Client: The target is a PqqD family protein from unclassified Chloroflexota.

Target sequence: MPDQITDPLDQIYTKDPAIVARQIAGEMILVPIRQNVGDLESIYLLNETAVFAWQLLDGSITLADIRNRITNEFEVDEQNAGQDLLELMADLERVGAVVKV

Starting nanobody: QVQLQESGGGLVQAGGSLRLSCAASERTDGSWVMGWFRQGPGKEREFAAAILLSVGITYYADSVKGRFTISRDNDKNTVYLQMNSLKPDDTAVYYCAAVRIRGLIYVNDPNEYDYWGQGTQVTVSS

Modelled complex:
Amino acid sequence: MPDQITDPLDQIYTKDPAIVARQIAGEMILVPIRQNVGDLESIYLLNETAVFAWQLLDGSITLADIRNRITNEFEVDEQNAGQDLLELMADLERVGAVVKV
Amino acid sequence: QVQLQESGGGLVQAGGSLRLSCAASERTDGSWVMGWFRQGPGKEREFAAAILLSVGITYYADSVKGRFTISRDNDKNTVYLQMNSLKPDDTAVYYCAAVRIRGLIYVNDPNEYDYWGQGTQVTVSS
């Protein structure tokens, strides 16, 4: 029988090219290129773990793969890393910084 | 947890200046943002300025750019808002806010901030 529930960690994301990223001291600033529409003063900040995940969003690997790399690089357990990553993707998708492949 | 205390509000003539301070009860070094929001009569709370404490990068609402300057003294766990060329439209309660960056935050959105001061009244007379 086909599985009617998809594991969200099997999803693959890529960056939206309309976002400019600048890394500063372990944080990152995301600035939408299209700043003349509605939300001209919007500045998004990523913490160190989120920057690590952001840099891996290239349209080729799953969130499960990114989670595993996070647990190898940071002192965070697999369950929390997965949950945090899903929350990050929801936030990035809401603001138009990423799209599902 | 972190408690924020604003000071420096008051009454000032249009064209004048005020300096607001916001002291944090605990160290806020690292991945913290502190900022100022304001709420004028009958209006919603709106973003004025913020500073990324780790590196001192600042962010301003268009309405205050060139007139307001946010700065920090990390040794005193304090941020300042220097307000110059004040206009009657700047009359508001000014709130200090702080948040530790968890993943992604939207600097301009008051709902992103976990800690708030009680506010200090700024009144600019014509």

Consultant: All structures and outcomes here are computed predictions, untested by experiment.

Client: Numbering each chain sequentially, what does the binder swap I57V do?

Consultant: Predicted binding is essentially unchanged, so the starting design remains the incumbent. Either side chain at this CDR2 position rests against target Ile24, suggesting that isoleucine's extra carbon adds little.

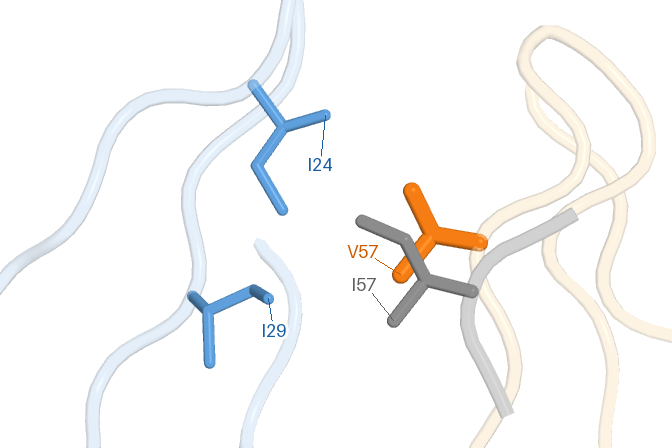
I57V near target Ile24 and Ile29, with the old side chain gray, the new one orange and target residues blue. Throughout, dashed lines are the polar contacts of just the one model drawn; the text counts only contacts that most of the models share.

Client: What about Y106G, in CDR3?

Consultant: Predicted binding is stronger, and this candidate becomes the incumbent. Tyrosine lay against target Tyr44, whereas glycine only grazes Ile43 and Tyr44, and binder Asp62 loses a backbone hydrogen bond to target Glu41. Lost contacts don't explain a gain; perhaps glycine lets the loop settle more comfortably along the target strand.

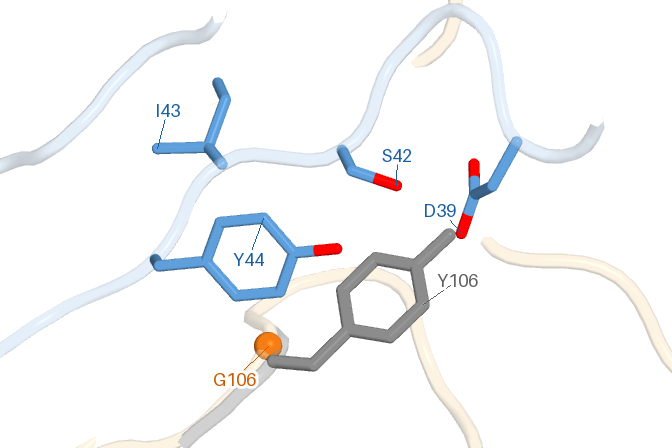
Y106G beside target Ser42, Ile43 and Tyr44.

Client: And S54G in CDR2 with G103A in CDR3?

Consultant: The pair is predicted to diminish binding and is dropped. Binder position 54 loses its faint contact with target Glu27. Ala103 keeps glycine's backbone hydrogen bond to target Asn47, but binder Ile101 stops packing against that residue. Either swap could be responsible.

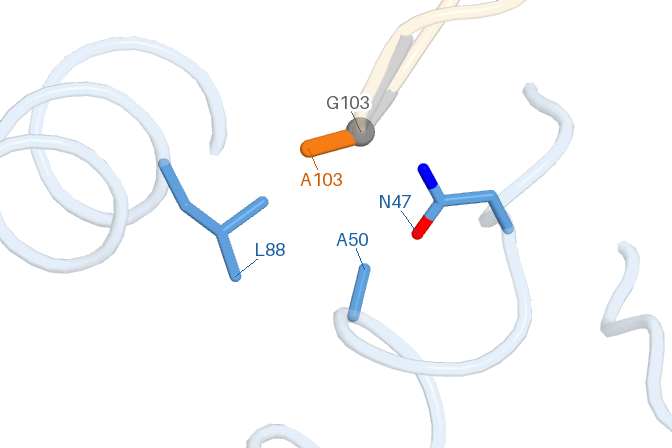
G103A with target Asn47, Ala50 and Leu88.

Client: How does I105W fare?

Consultant: It is far inferior by the score, so the incumbent stays. Ile105, in CDR3, pairs its backbone with target Leu45. With tryptophan, no reliable binding arrangement emerges. The bulky ring may disrupt that pairing, though this is uncertain.

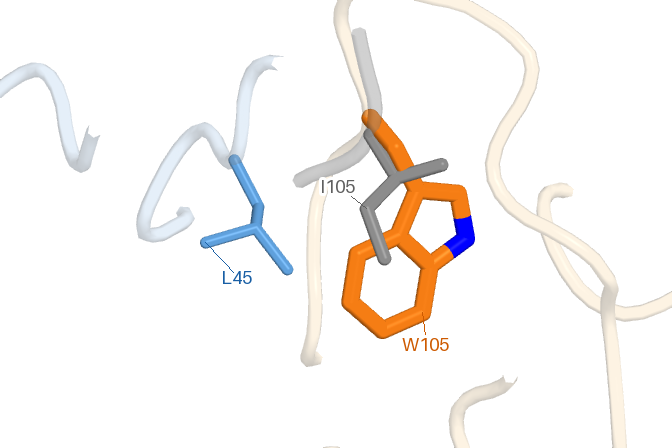
I105W next to target Leu45.

Client: What happens with G103D?

Consultant: It is expected to reduce affinity sharply and is set aside. The backbone bond to target Asn47 survives, and binder Arg102 even adds a backbone hydrogen bond to it. Aspartate may crowd the spot, and its negative charge may sit poorly near target Asp84.

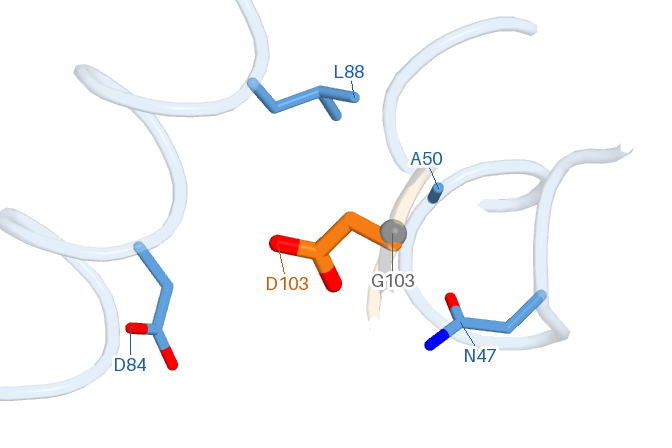
G103D among target Asn47, Ala50, Asp84 and Leu88.

Client: And G103S?

Consultant: The predicted effect is negative, though milder, and glycine stays. Serine shows the same bonds to target Asn47 as aspartate, so charge alone is an unlikely explanation. This position probably needs glycine's small size or backbone freedom.

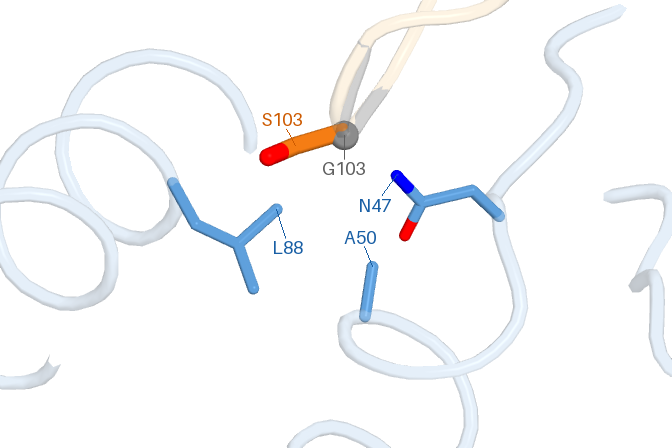
G103S with target Asn47, Ala50 and Leu88.

Client: What about L52N with Y59F, both in CDR2?

Consultant: The candidate is about level by the score and isn't adopted. Asn52 hydrogen-bonds to target Glu27, where leucine packed. Phe59 keeps tyrosine's contacts with target Ile43 and Leu45 and adds Ile29, while binder Asn108 bonds to the Ile43 backbone. The swaps may each be neutral, or may cancel.

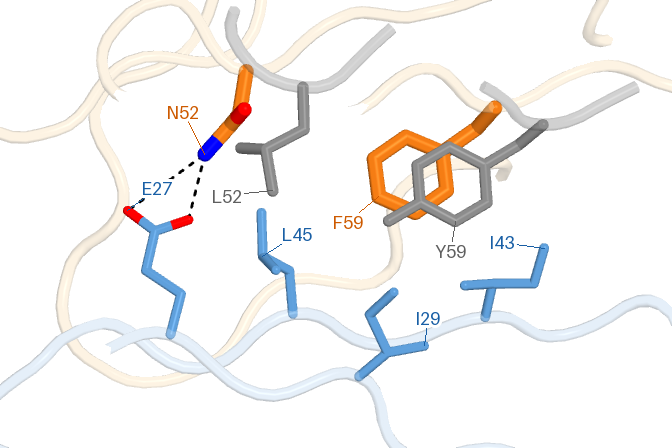
Y59F and L52N with target Glu27, Ile29, Ile43 and Leu45.

Client: And S31N in CDR1 with L104V in CDR3?

Consultant: Predicted binding is much weaker, so neither is kept. Asn31 skims target Glu27, as serine did, and also Asn47. Val104 retains leucine's contacts with target Tyr44, Leu46, Asp91 and Leu92 and adds Leu88. Shorter, beta-branched valine may fit this largely hydrophobic pocket poorly, but its effect isn't isolated.

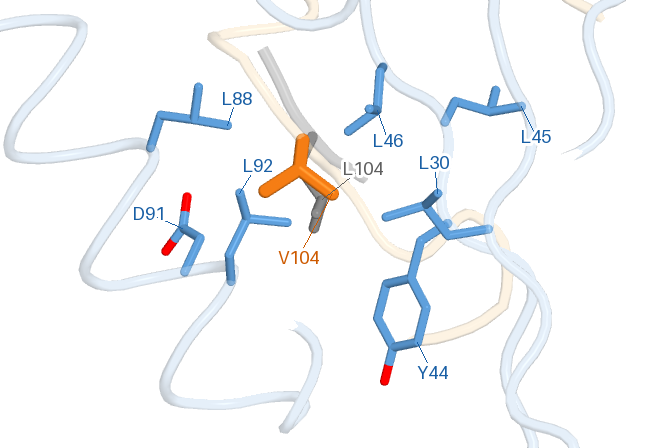
L104V among target Tyr44, Leu46, Leu88, Asp91 and Leu92.

Client: What does L52Y do?

Consultant: It is predicted to diminish binding, and leucine stays. Tyrosine keeps the packing against target Glu27, adds a hydrogen bond to it and reaches Leu45, while binder Val55 also meets Glu27. These added contacts leave the decline unexplained.

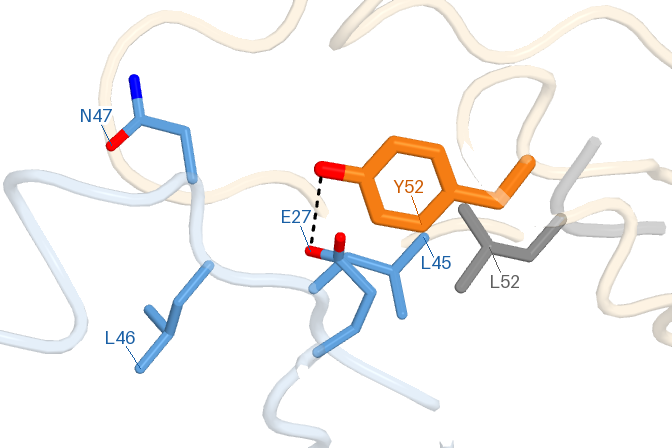
L52Y near target Glu27 and Leu45.

Client: How about E112D, in CDR3?

Consultant: It is expected to enhance affinity and joins Y106G in the incumbent. Neither acid makes lasting contact with the target, but binder Ile101 now packs against target Leu46. The shorter side chain may act indirectly, by adjusting the loop's shape.

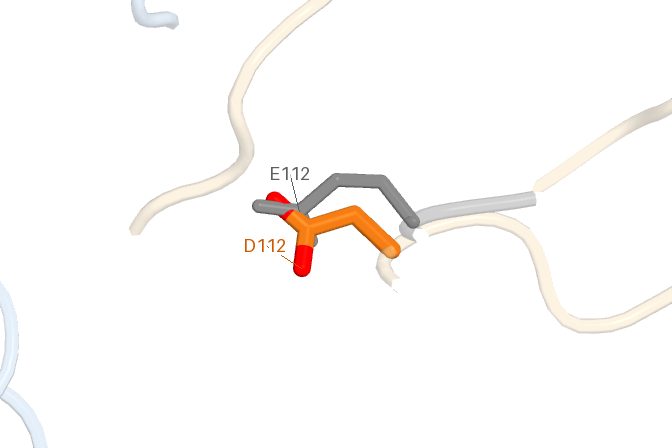
E112D, with no target residue close enough to be drawn.

Client: And S31R with Y59R?

Consultant: The predicted effect is positive, and both are carried forward. Arg31 replaces serine's hydrogen bond to target Glu27 with a salt bridge, pairing opposite charges. Position 59 moves from target Ile43 to Glu41 and Ser42. Binder Val55 shifts from target Ile24 to Ala25 and Glu27, binder Leu52 gains target Leu45, and binder Ile101 loses its backbone bond to target Asn47. Extra positive charge plausibly suits this acidic surface, though the pair doesn't reveal which arginine matters.

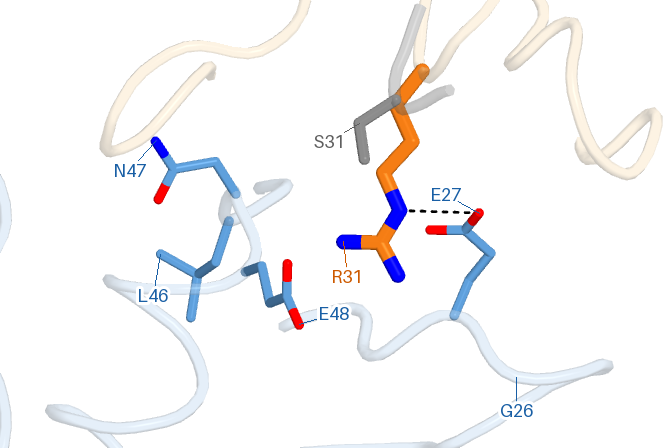
S31R near target Gly26, Glu27 and Glu48.

Client: What about V55F in CDR2 with I101L in CDR3?

Consultant: They are far inferior by the score and are discarded. Position 55 still touches target Ala25 and Glu27, and position 101 still touches Leu45, Leu46 and Asn47. However, binder Val107 and Asn108 lose backbone hydrogen bonds to target Ser42. A change in side-chain shape at either site may unsettle CDR3.

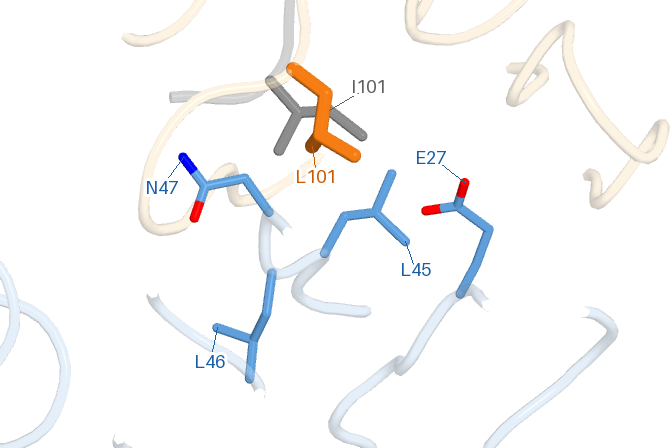
I101L beside target Leu45, Leu46 and Asn47.

Client: And I57V together with G103N?

Consultant: Predicted binding is much weaker, leaving the incumbent in place. Val57 keeps isoleucine's contacts with target Ile24 and Ile29. Asn103 retains the backbone bond to target Asn47 and now presses against Leu88. Since I57V alone was neutral earlier, losing Gly103 is the likelier cause.

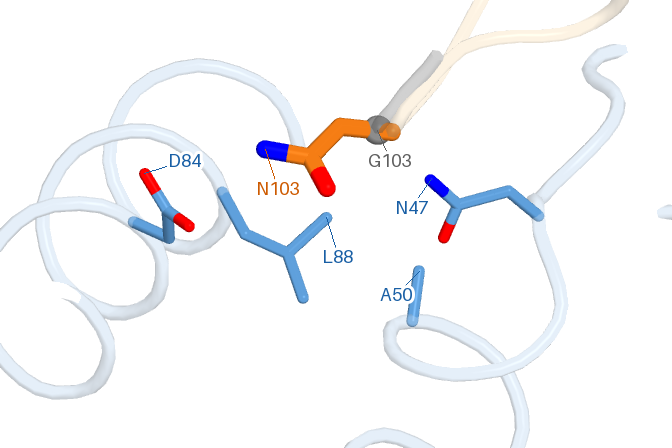
G103N with target Asn47, Ala50, Asp84 and Leu88.

Client: What happens with G106R?

Consultant: The predicted effect is strongly negative, so glycine remains. It lightly touched target Ser42, Ile43 and Tyr44; with arginine, the binder docks differently and this residue only brushes Glu41 and Ser42. As tyrosine also trailed glycine, large side chains seem unwelcome here.

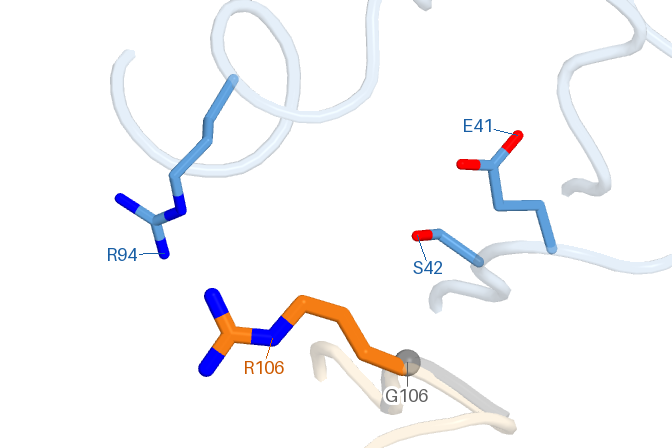
G106R near target Glu41, Ser42 and Arg94, with the old binder overlaid on the new pose.

Client: And R102Y, in CDR3?

Consultant: It is expected to reduce affinity and isn't kept. Both residues make only glancing contact with target Asn47, so contacts offer no explanation. Losing a positive charge near an acidic target may contribute.

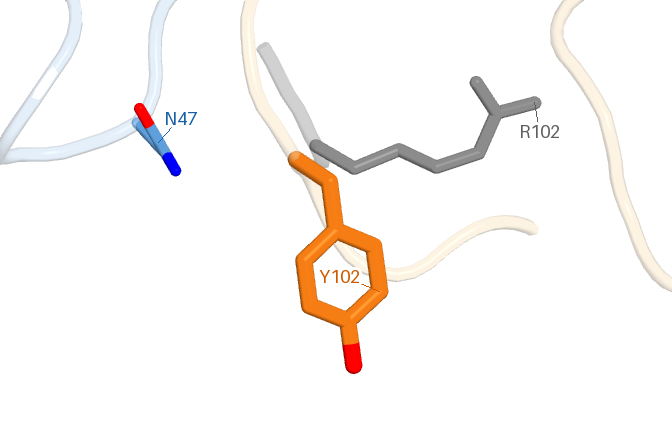
R102Y beside target Asn47.

Client: How does R31Q do?

Consultant: Predicted binding is weaker, and arginine stays. Glutamine still packs against target Glu27 but offers a neutral hydrogen bond in place of the salt bridge, and binder Arg59 loses its packing on target Glu41. This supports a role for positive charge at position 31.

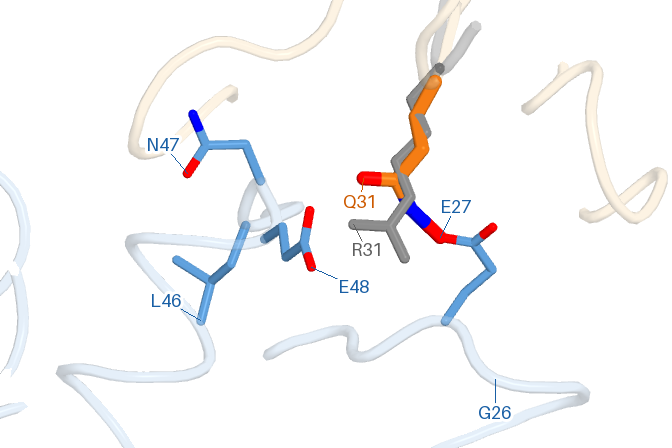
R31Q near target Gly26, Glu27 and Glu48.

Client: And R59F?

Consultant: Predicted binding holds about steady, as does the incumbent. Phenylalanine trades target Glu41 and Ser42 for hydrophobic Ile29, Ile43 and Leu45. Other contacts reshuffle, with binder Ser54 losing its hydrogen bond to target Glu27. Position 59 apparently can use either surface, hinting that Arg31 drove the arginine pair's gain.

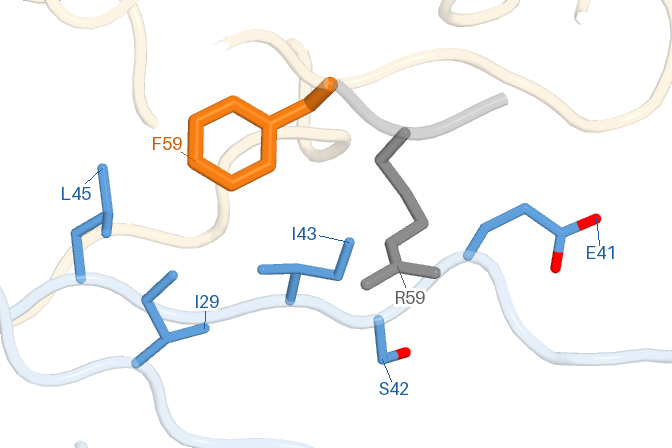
R59F among target Ile29, Glu41, Ser42, Ile43 and Leu45.

Client: What about G103N with L104W?

Consultant: Together they are predicted to diminish binding greatly, and both are dropped. The binder shifts: Asn103 pairs with the backbone of target Leu45 instead of Asn47 and hydrogen-bonds to Tyr44. Trp104 keeps target Tyr44 but leaves Leu46, Asp91 and Leu92 for Ser42, Arg94 and Val95. Tryptophan may be too big for the pocket, although G103N was in another poor candidate too.

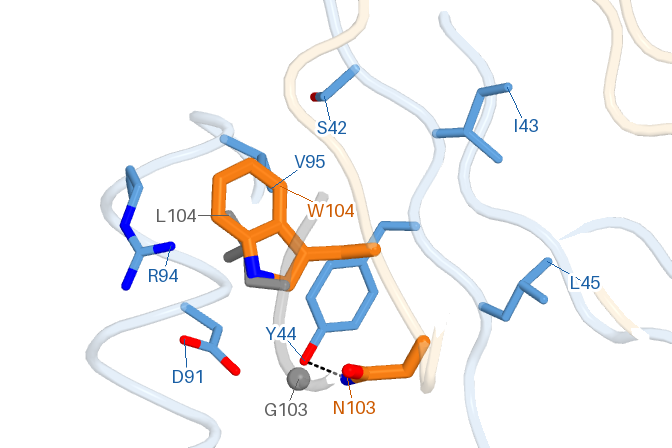
L104W and G103N near target Tyr44, Leu45, Arg94 and Val95, with the old binder overlaid on the new pose.

Client: Which design is best overall?

Consultant: The one carrying S31R, Y59R, Y106G and E112D. Its predicted binding is far stronger than the starting design's, with a confidently modelled interface.

Final sequence: QVQLQESGGGLVQAGGSLRLSCAASERTDGRWVMGWFRQGPGKEREFAAAILLSVGITRYADSVKGRFTISRDNDKNTVYLQMNSLKPDDTAVYYCAAVRIRGLIGVNDPNDYDYWGQGTQVTVSS

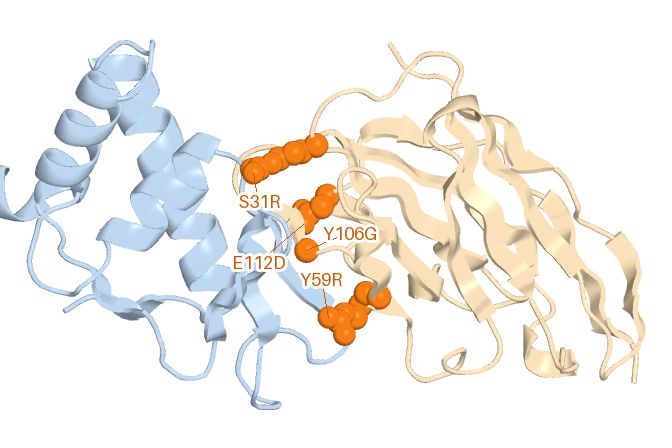
The whole final complex, with the target pale blue, the binder pale orange and side chains that differ from the start as orange spheres.

Client: So what does this target want from a binder?

Consultant: The predictions favor a CDR3 running along the target strand, with binder Gly103, Ile105 and Val107 pairing backbones with target Asn47, Leu45 and Ile43, and binder Asn108 bonding to target Asp39 and Ser42. They favor glycine at binder positions 103 and 106 and aspartate at 112. Medium-sized hydrophobic side chains appear to suit the packing sites: binder Leu104 against target Tyr44, Leu46 and Leu92, and binder Ile101 against target Leu45 and Leu46, though both were changed only in pairs.

Around target Glu27, they favor binder Arg31 for a salt bridge, supported by binder Leu52, Ser54 and Val55. Binder Arg102 is worth keeping, while position 57 accepts isoleucine or valine and 59 accepts arginine or phenylalanine. They argue against any side chain at 103, bulky replacements at 52, 105 and 106, and giving up the arginines at 31 and 102.